# A minibinder against a phage ABA sandwich domain

Our target was a phage protein containing an ABA sandwich domain. Its site was mostly an exposed stretch of β-sheet, with adjoining loops and some helix. The structures and the changes in binding described here were all computed, and none was measured.

Here is the target: MKNNEYPTWLVSLDIAQELKEIGFDERCLFAFDAEKNDLYLIQREKKECVWYEDVSLLYEPVVPPDSFLIPTWDDILAWFRAKGYKITFKDINIGTQCAFYHLDIKEGHTFSYFAKKYEKAREGLVMKLIEVHKEFGNNIKRFD

And here is the 64-residue binder we started from: MKSKKELEELALELLAAQGVSPDDVKITDVDQENGIVTVEAKNVDLPTPDPDPNKWKPITIIID

Co-folded model of the target and the binder:
Amino acid sequence: MKNNEYPTWLVSLDIAQELKEIGFDERCLFAFDAEKNDLYLIQREKKECVWYEDVSLLYEPVVPPDSFLIPTWDDILAWFRAKGYKITFKDINIGTQCAFYHLDIKEGHTFSYFAKKYEKAREGLVMKLIEVHKEFGNNIKRFD
Amino acid sequence: MKSKKELEELALELLAAQGVSPDDVKITDVDQENGIVTVEAKNVDLPTPDPDPNKWKPITIIID
Repeated sequence: MKNNEYPTWLVSLDIAQELKEIGFDERCLFAFDAEKNDLYLIQREKKECVWYEDVSLLYEPVVPPDSFLIPTWDDILAWFRAKGYKITFKDINIGTQCAFYHLDIKEGHTFSYFAKKYEKAREGLVMKLIEVHKEFGNNIKRFD
Repeated sequence: MKSKKELEELALELLAAQGVSPDDVKITDVDQENGIVTVEAKNVDLPTPDPDPNKWKPITIIID
């Protein structure tokens, strides 16, 4: 990675690995190659790329055995919403409060998370979504 | 790690910052190890399956 700076709009490597373990395999713009310890921009076609200086650019999909997909925060929130999770963020005087529920999980029990900064609230929410999905996700009746 | 009393106070402070009266909150459990406070509350501005403001709703508040 250029200058060891990791893009803040991508989920962390740890979260991406957890997401892979719970079945996230949606199409992403980025992947991490564990062998090279490097972040790649995945392109569909060689001639249609948008260049950003902060990431390596690949002309073709990289599918090394040790690579895994790195979604954006928006990609992950959309993935959980598509499974029926209802997710809300609310800015209040002392920070950001977020919450979610799923009708098939604990009879719609609401889980709420708070942090002083939005980015921390977003991270904590996604981590809690993963934890709840690991424990209760098999209770989801239909997701189409 | 926060004490049980600190967790209870933070949960009430968080709900009060959203305009929720302490009379509309009942703390039902505190998991000190994980920083989790479970309440029953009404008149809350959080997503719930039942929007009736007069119903007591179970809410888990994670404090970190």

At the outset, the binder's first helix lay against target Ile92, Ile94, Gln97 and Phe114. A binder loop carrying Pro47 and Pro49 crossed the sheet near target Tyr101, and the binder's third strand paired with the target strand containing Thr110 and Ser112. Each mutant was made from the best design so far, which I'll call the parent sequence, and was compared with it.

## The third strand and tail

In the presence of I62Q, predicted binding appeared unaffected. Binder Ile62 had paired its backbone with target Ser112 and rested against Tyr113 and Lys128. Glutamine gave up Lys128 but kept the rest, which suggested that a hydrophobic side chain was not essential here.

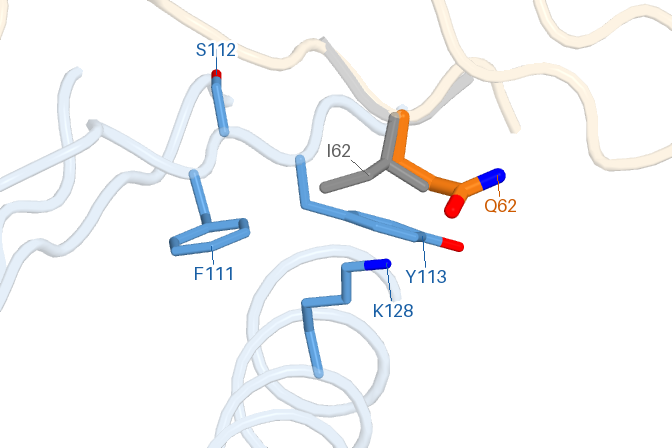
I62Q beside target Phe111, Ser112, Tyr113 and Lys128, with the old side chain gray, the new one orange and target residues blue. Only one of the repeated predictions is pictured each time, with dashes for its possible hydrogen bonds; the text follows the consensus of the predictions, so the two can differ.

I62L had no appreciable effect on modelled binding. Leucine stayed on target Tyr113, traded Lys128 for Ala115 and Lys120, and paired its backbone with Phe114 instead of Ser112. Binder Gln18 also reached Phe114. Apparently one set of contacts was about as good as the other.

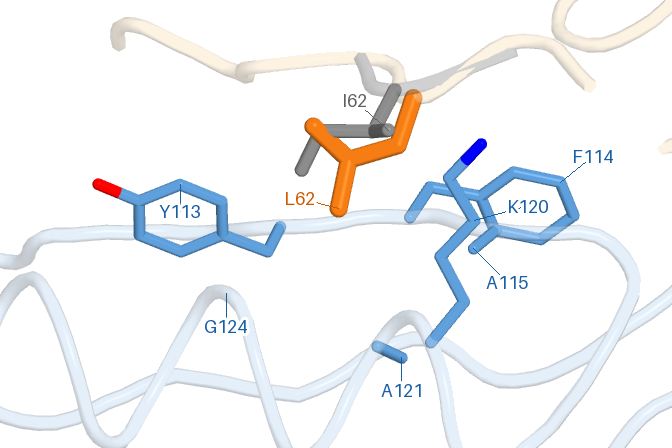
I62L, with the old binder laid onto the new pose, near target Tyr113, Phe114, Ala115 and Lys120.

Predicted engagement of the target by the T60R mutant persisted essentially unchanged. Binder Thr60 had hydrogen-bonded to target His109, whereas arginine simply leaned on it, and a few helix and loop contacts lapsed. The Phe111 contact and the backbone bonds to Thr110 and Ser112 survived. Strand pairing uses main-chain atoms, which may explain why so different a side chain was tolerated.

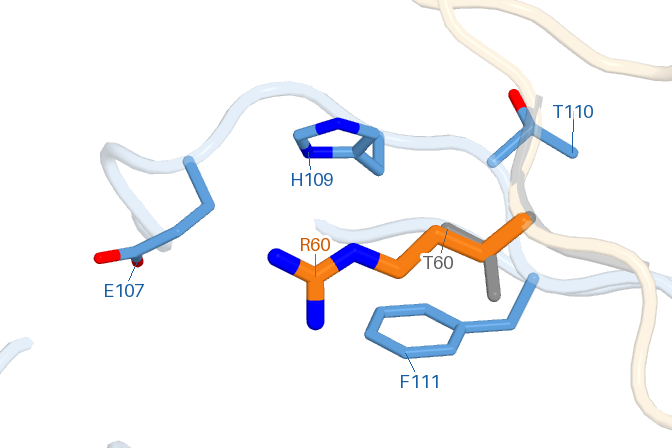
T60R with target Glu107, His109, Thr110 and Phe111.

For the D64E mutant, computed binding probably stayed the same. The binder's terminal aspartate had lain against target Tyr113, and glutamate, with the same charge and an extra methylene, only grazed it. The starting design remained the parent sequence.

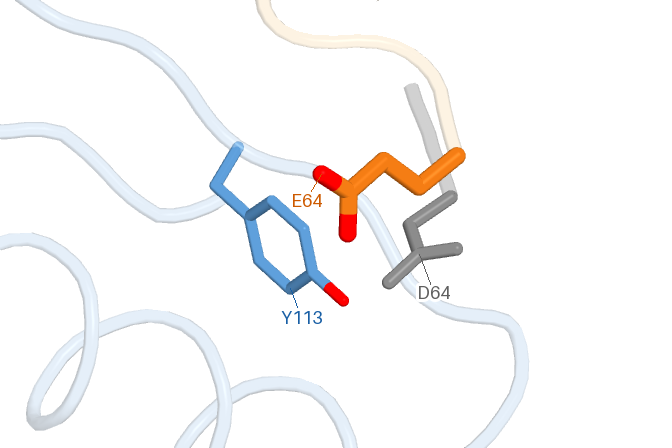
D64E next to target Tyr113.

## The loop across the sheet

Against the target, the P49V/I61P mutant was predicted to perform worse than the parent sequence. Binder Pro49 had nestled among target Tyr101, Leu103 and Gly108, while Ile61 just brushed Ser112. The mutant could not be placed reliably, so I can't give you its contacts. Removing proline can loosen a loop, and adding it to a strand removes a backbone hydrogen-bond donor, so either change could have been responsible.

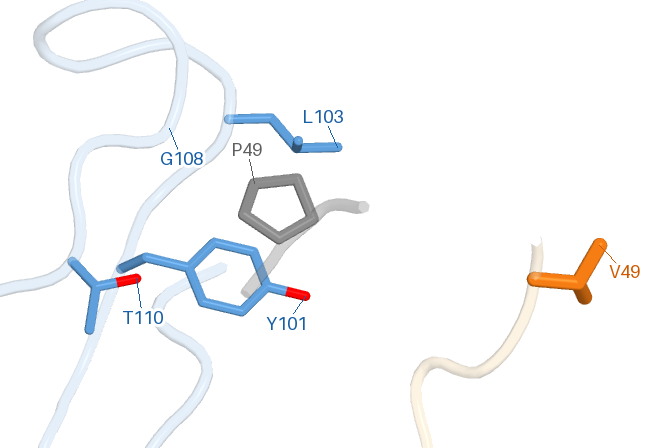
P49V, laid onto the earlier design's pose, with target Tyr101, Leu103, Gly108 and Thr110.

With L46M, binding held steady, per the model. Binder Leu46 had sat against target Gln97, and the more flexible methionine made only glancing contact with Gln97, Ala99, Thr110 and Ser112. The binder's helix lost contacts with Ile92 and Ile94, while its Asp64 gained one with Ala115, for no clear net gain.

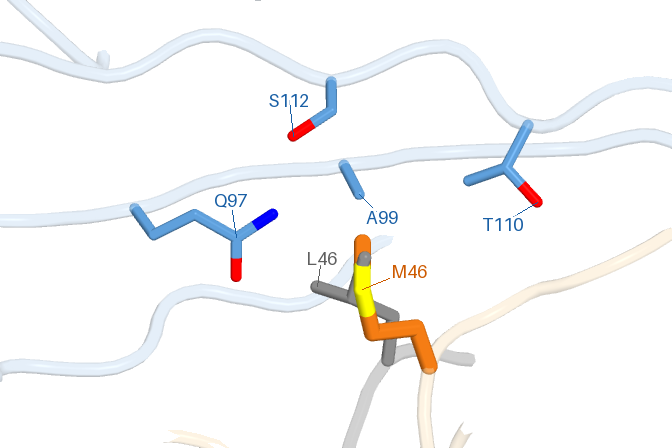
L46M among target Gln97, Ala99, Thr110 and Ser112.

In the presence of D45P/I62H, predicted binding appeared diminished, and no dependable pose emerged. Proline could not make the salt bridge that binder Asp45 had formed with target Lys90, and it would have constrained the loop. Histidine put a polar ring where Ile62 had met target Tyr113 and Lys128. Neither change was tested alone, so we couldn't divide the blame.

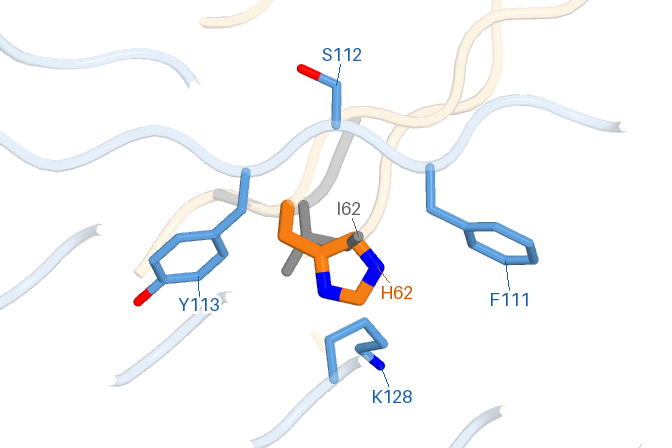
I62H, laid onto the earlier design's pose, with target Phe111, Ser112, Tyr113 and Lys128.

P49M weakened predicted binding and also left the pose uncertain. Valine and methionine are both hydrophobic, yet neither mutant carrying them here matched the parent sequence. I'd infer that proline offered something more, perhaps a rigid loop shape suited to target Tyr101, Leu103 and Gly108.

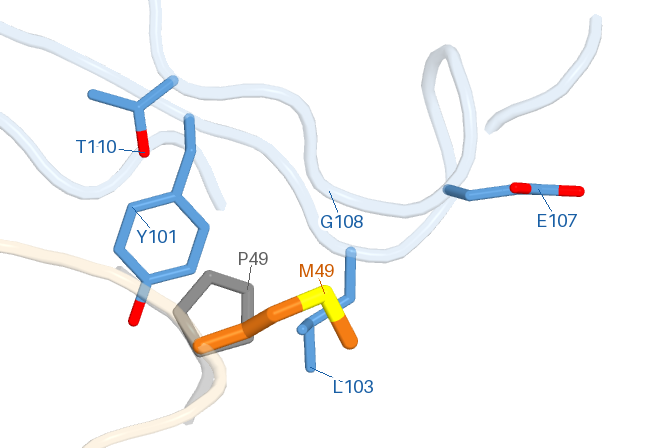
P49M with target Tyr101, Leu103, Glu107, Gly108 and Thr110.

Modelled engagement by the T38D/T48V mutant intensified greatly, and it became the parent sequence. Binder Thr48 had only skimmed target Tyr101 and Thr110, but valine settled against Tyr101. Swapping a hydroxyl for a methyl plausibly suited that aromatic ring. In the binder's second strand, Thr38 had grazed target His109, and aspartate made no lasting contact. The two changes came together, so neither can claim the credit.

The pose moved, too. Binder Ala17 left target Ile94 for Ile92 and formed a backbone hydrogen bond to Lys90, while binder Pro47 reached Lys86. Binder Gln18 let go of Ile92, and the Asp45 salt bridge disappeared, so that bridge was evidently dispensable in this pose.

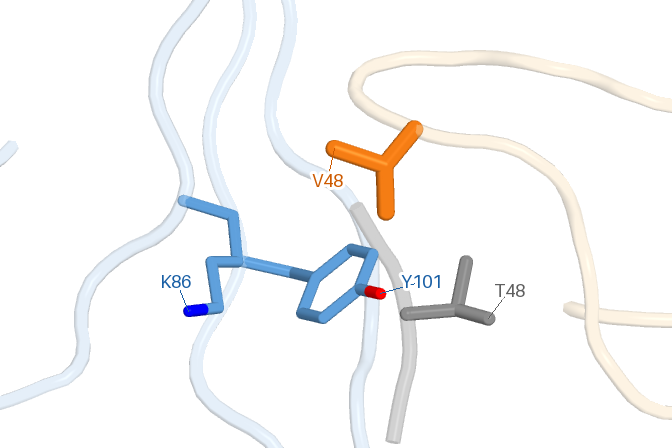
T48V, with the old binder laid onto the new pose, beside target Lys86 and Tyr101.

## The first helix and nearby loops

For the S21K mutant, predicted binding probably improved, and this change was carried forward as well. Neither serine nor lysine kept any contact with the target from this binder loop, so the contacts didn't explain the gain.

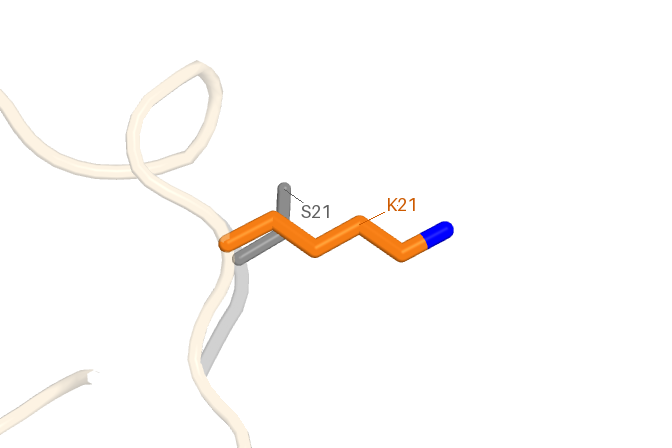
S21K, with no target residue close enough to be drawn.

Against the target, the Q18M/V44I mutant was computed to perform far worse than the parent sequence. Binder Gln18 had lain against target Gln97 and hydrogen-bonded to it. Methionine, with no amide, went to Ile92 and Phe114 instead. Binder Val44 had been clear of the target, and isoleucine just reached Gln97. The pose shifted: binder Leu14 lost Gln97, Ala17 lost Lys90 and Ile92, and the Asp45 salt bridge returned.

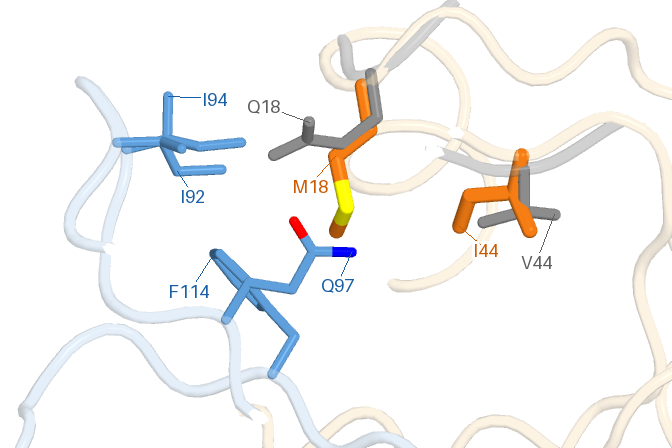
Q18M/V44I, with the old binder laid onto the new pose, near target Ile92, Ile94, Gln97 and Phe114.

With Q18M alone, binding dropped sharply, per the model, so that change was enough by itself. Methionine again met target Ile92 and Phe114, and the same helix contacts went as the pose slid. Hydrophobic partners for a hydrophobic side chain sound attractive, but the glutamine's hydrogen bond to Gln97 seems to have held the helix in a more favorable position.

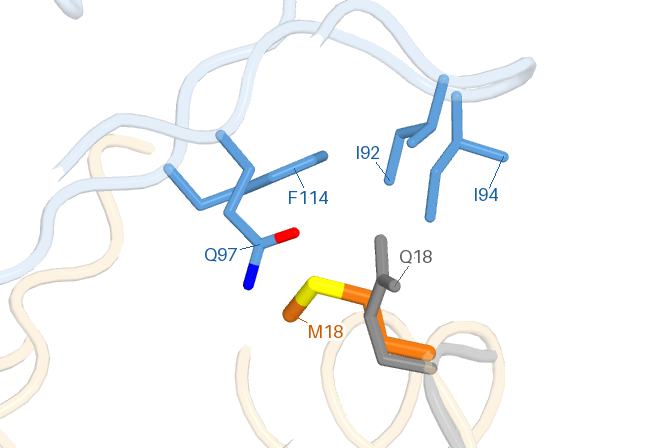
Q18M, with the old binder laid onto the new pose, near target Ile92, Ile94, Gln97 and Phe114.

In the presence of Q18M/K42R, predicted binding appeared greatly diminished. Methionine took the same hydrophobic partners, the pose shifted, and binder Leu14 and Ala17 lost the same contacts. Binder position 42 stayed off the target as either lysine or arginine, and the swap offered no rescue.

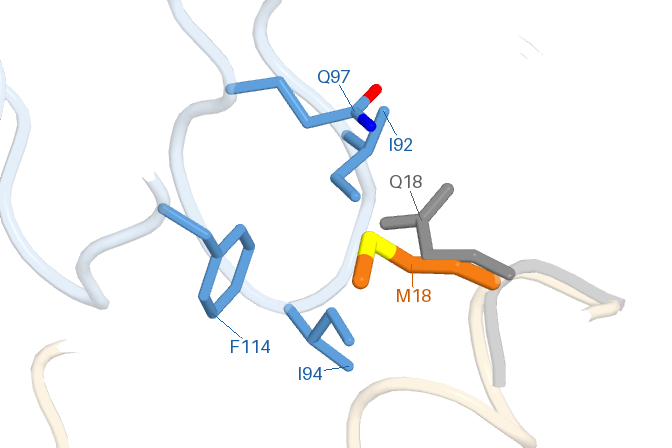
Q18M from the Q18M/K42R mutant, with the old binder laid onto the new pose, near target Ile92, Ile94, Gln97 and Phe114.

## The second strand and adjoining loop

E40T weakened predicted binding severely, although neither side chain held a target contact from the binder's second strand. Binder Pro47 and Pro49 gained contacts and the Asp45 salt bridge came back, but Leu14 lost target Gln97 and Ala17 lost Lys90 and Ile92, just as with Q18M. The effect was presumably indirect, and the contacts didn't show how it was transmitted.

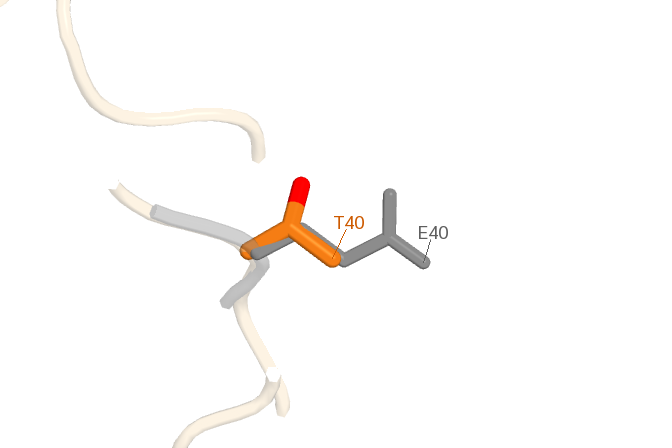
E40T, with no target residue close enough to be drawn.

Computed engagement by the K42R mutant waned. This binder loop position kept its positive charge and still made no steady contact with the target. The only addition was binder Gln18 meeting target Lys90, which left the decline unexplained.

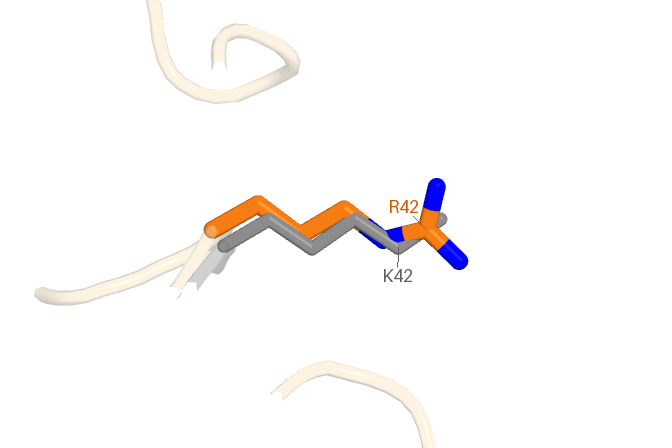
K42R, with no target residue close enough to be drawn.

For the L46F mutant, modelled binding probably improved, and we kept the change. In this parent sequence, binder Leu46 had touched target Ala99 and made a backbone hydrogen bond to Thr110. Phenylalanine kept Ala99 and lost that bond, while binder Lys57 gained a hydrogen bond to the backbone of target Gly108. Alanine's small side chain leaves room on a sheet, and a rigid ring may have covered it better than leucine. Methionine had brought no gain here, though in a different parent sequence.

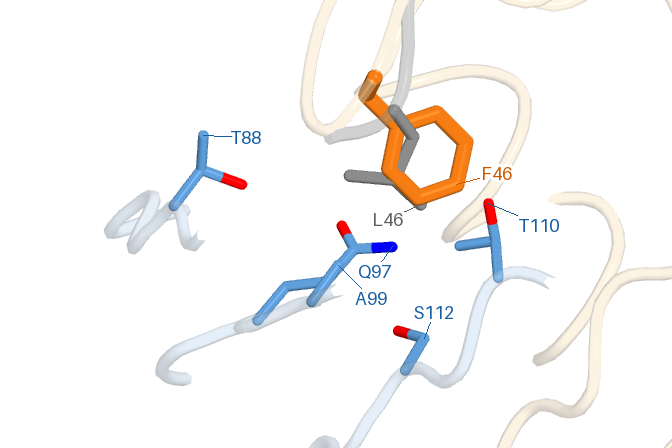
L46F among target Thr88, Gln97, Ala99, Thr110 and Ser112.

## What the target wants

The best design overall was S21K/T38D/L46F/T48V, with a confidently modelled interface and predicted binding far better than at the start.

Here is its sequence: MKSKKELEELALELLAAQGVKPDDVKITDVDQENGIVDVEAKNVDFPVPDPDPNKWKPITIIID

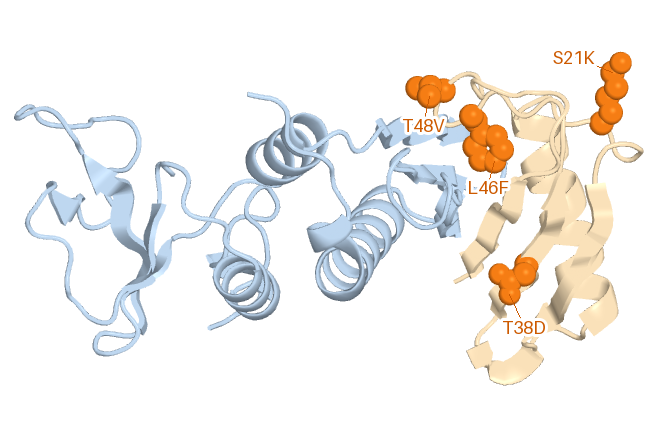
The whole final complex, with the target pale blue, the binder pale orange and side chains that differ from the start as orange spheres.

So what did the predictions favor? In the binder's helix, they favored glutamine at 18, hydrogen-bonded to target Gln97, with Leu14 against Gln97 and Phe114 and the Ala17 backbone bonded to Lys90. In the loop, they favored an aromatic ring at 46 over target Ala99, with Pro47 spread across the sheet and proline retained at 49. Valine at 48, against target Lys86 and Tyr101, was favored in company with Asp38.

Along the binder's third strand, Pro58, Thr60 and Ile62 paired their backbones with target Thr110, Ser112 and Phe114, and Asp64 ended up in a salt bridge with Lys120. Positions 60, 62 and 64 tolerated the single changes tried in the starting design, which suggested that an intact strand mattered more than particular side chains.

The predictions argued against methionine at binder positions 18 and 49, and against the P49V/I61P and D45P/I62H pairs. Away from the interface, they favored Lys21, Glu40 and Lys42, so a binder position with no target contact should not be assumed free to change.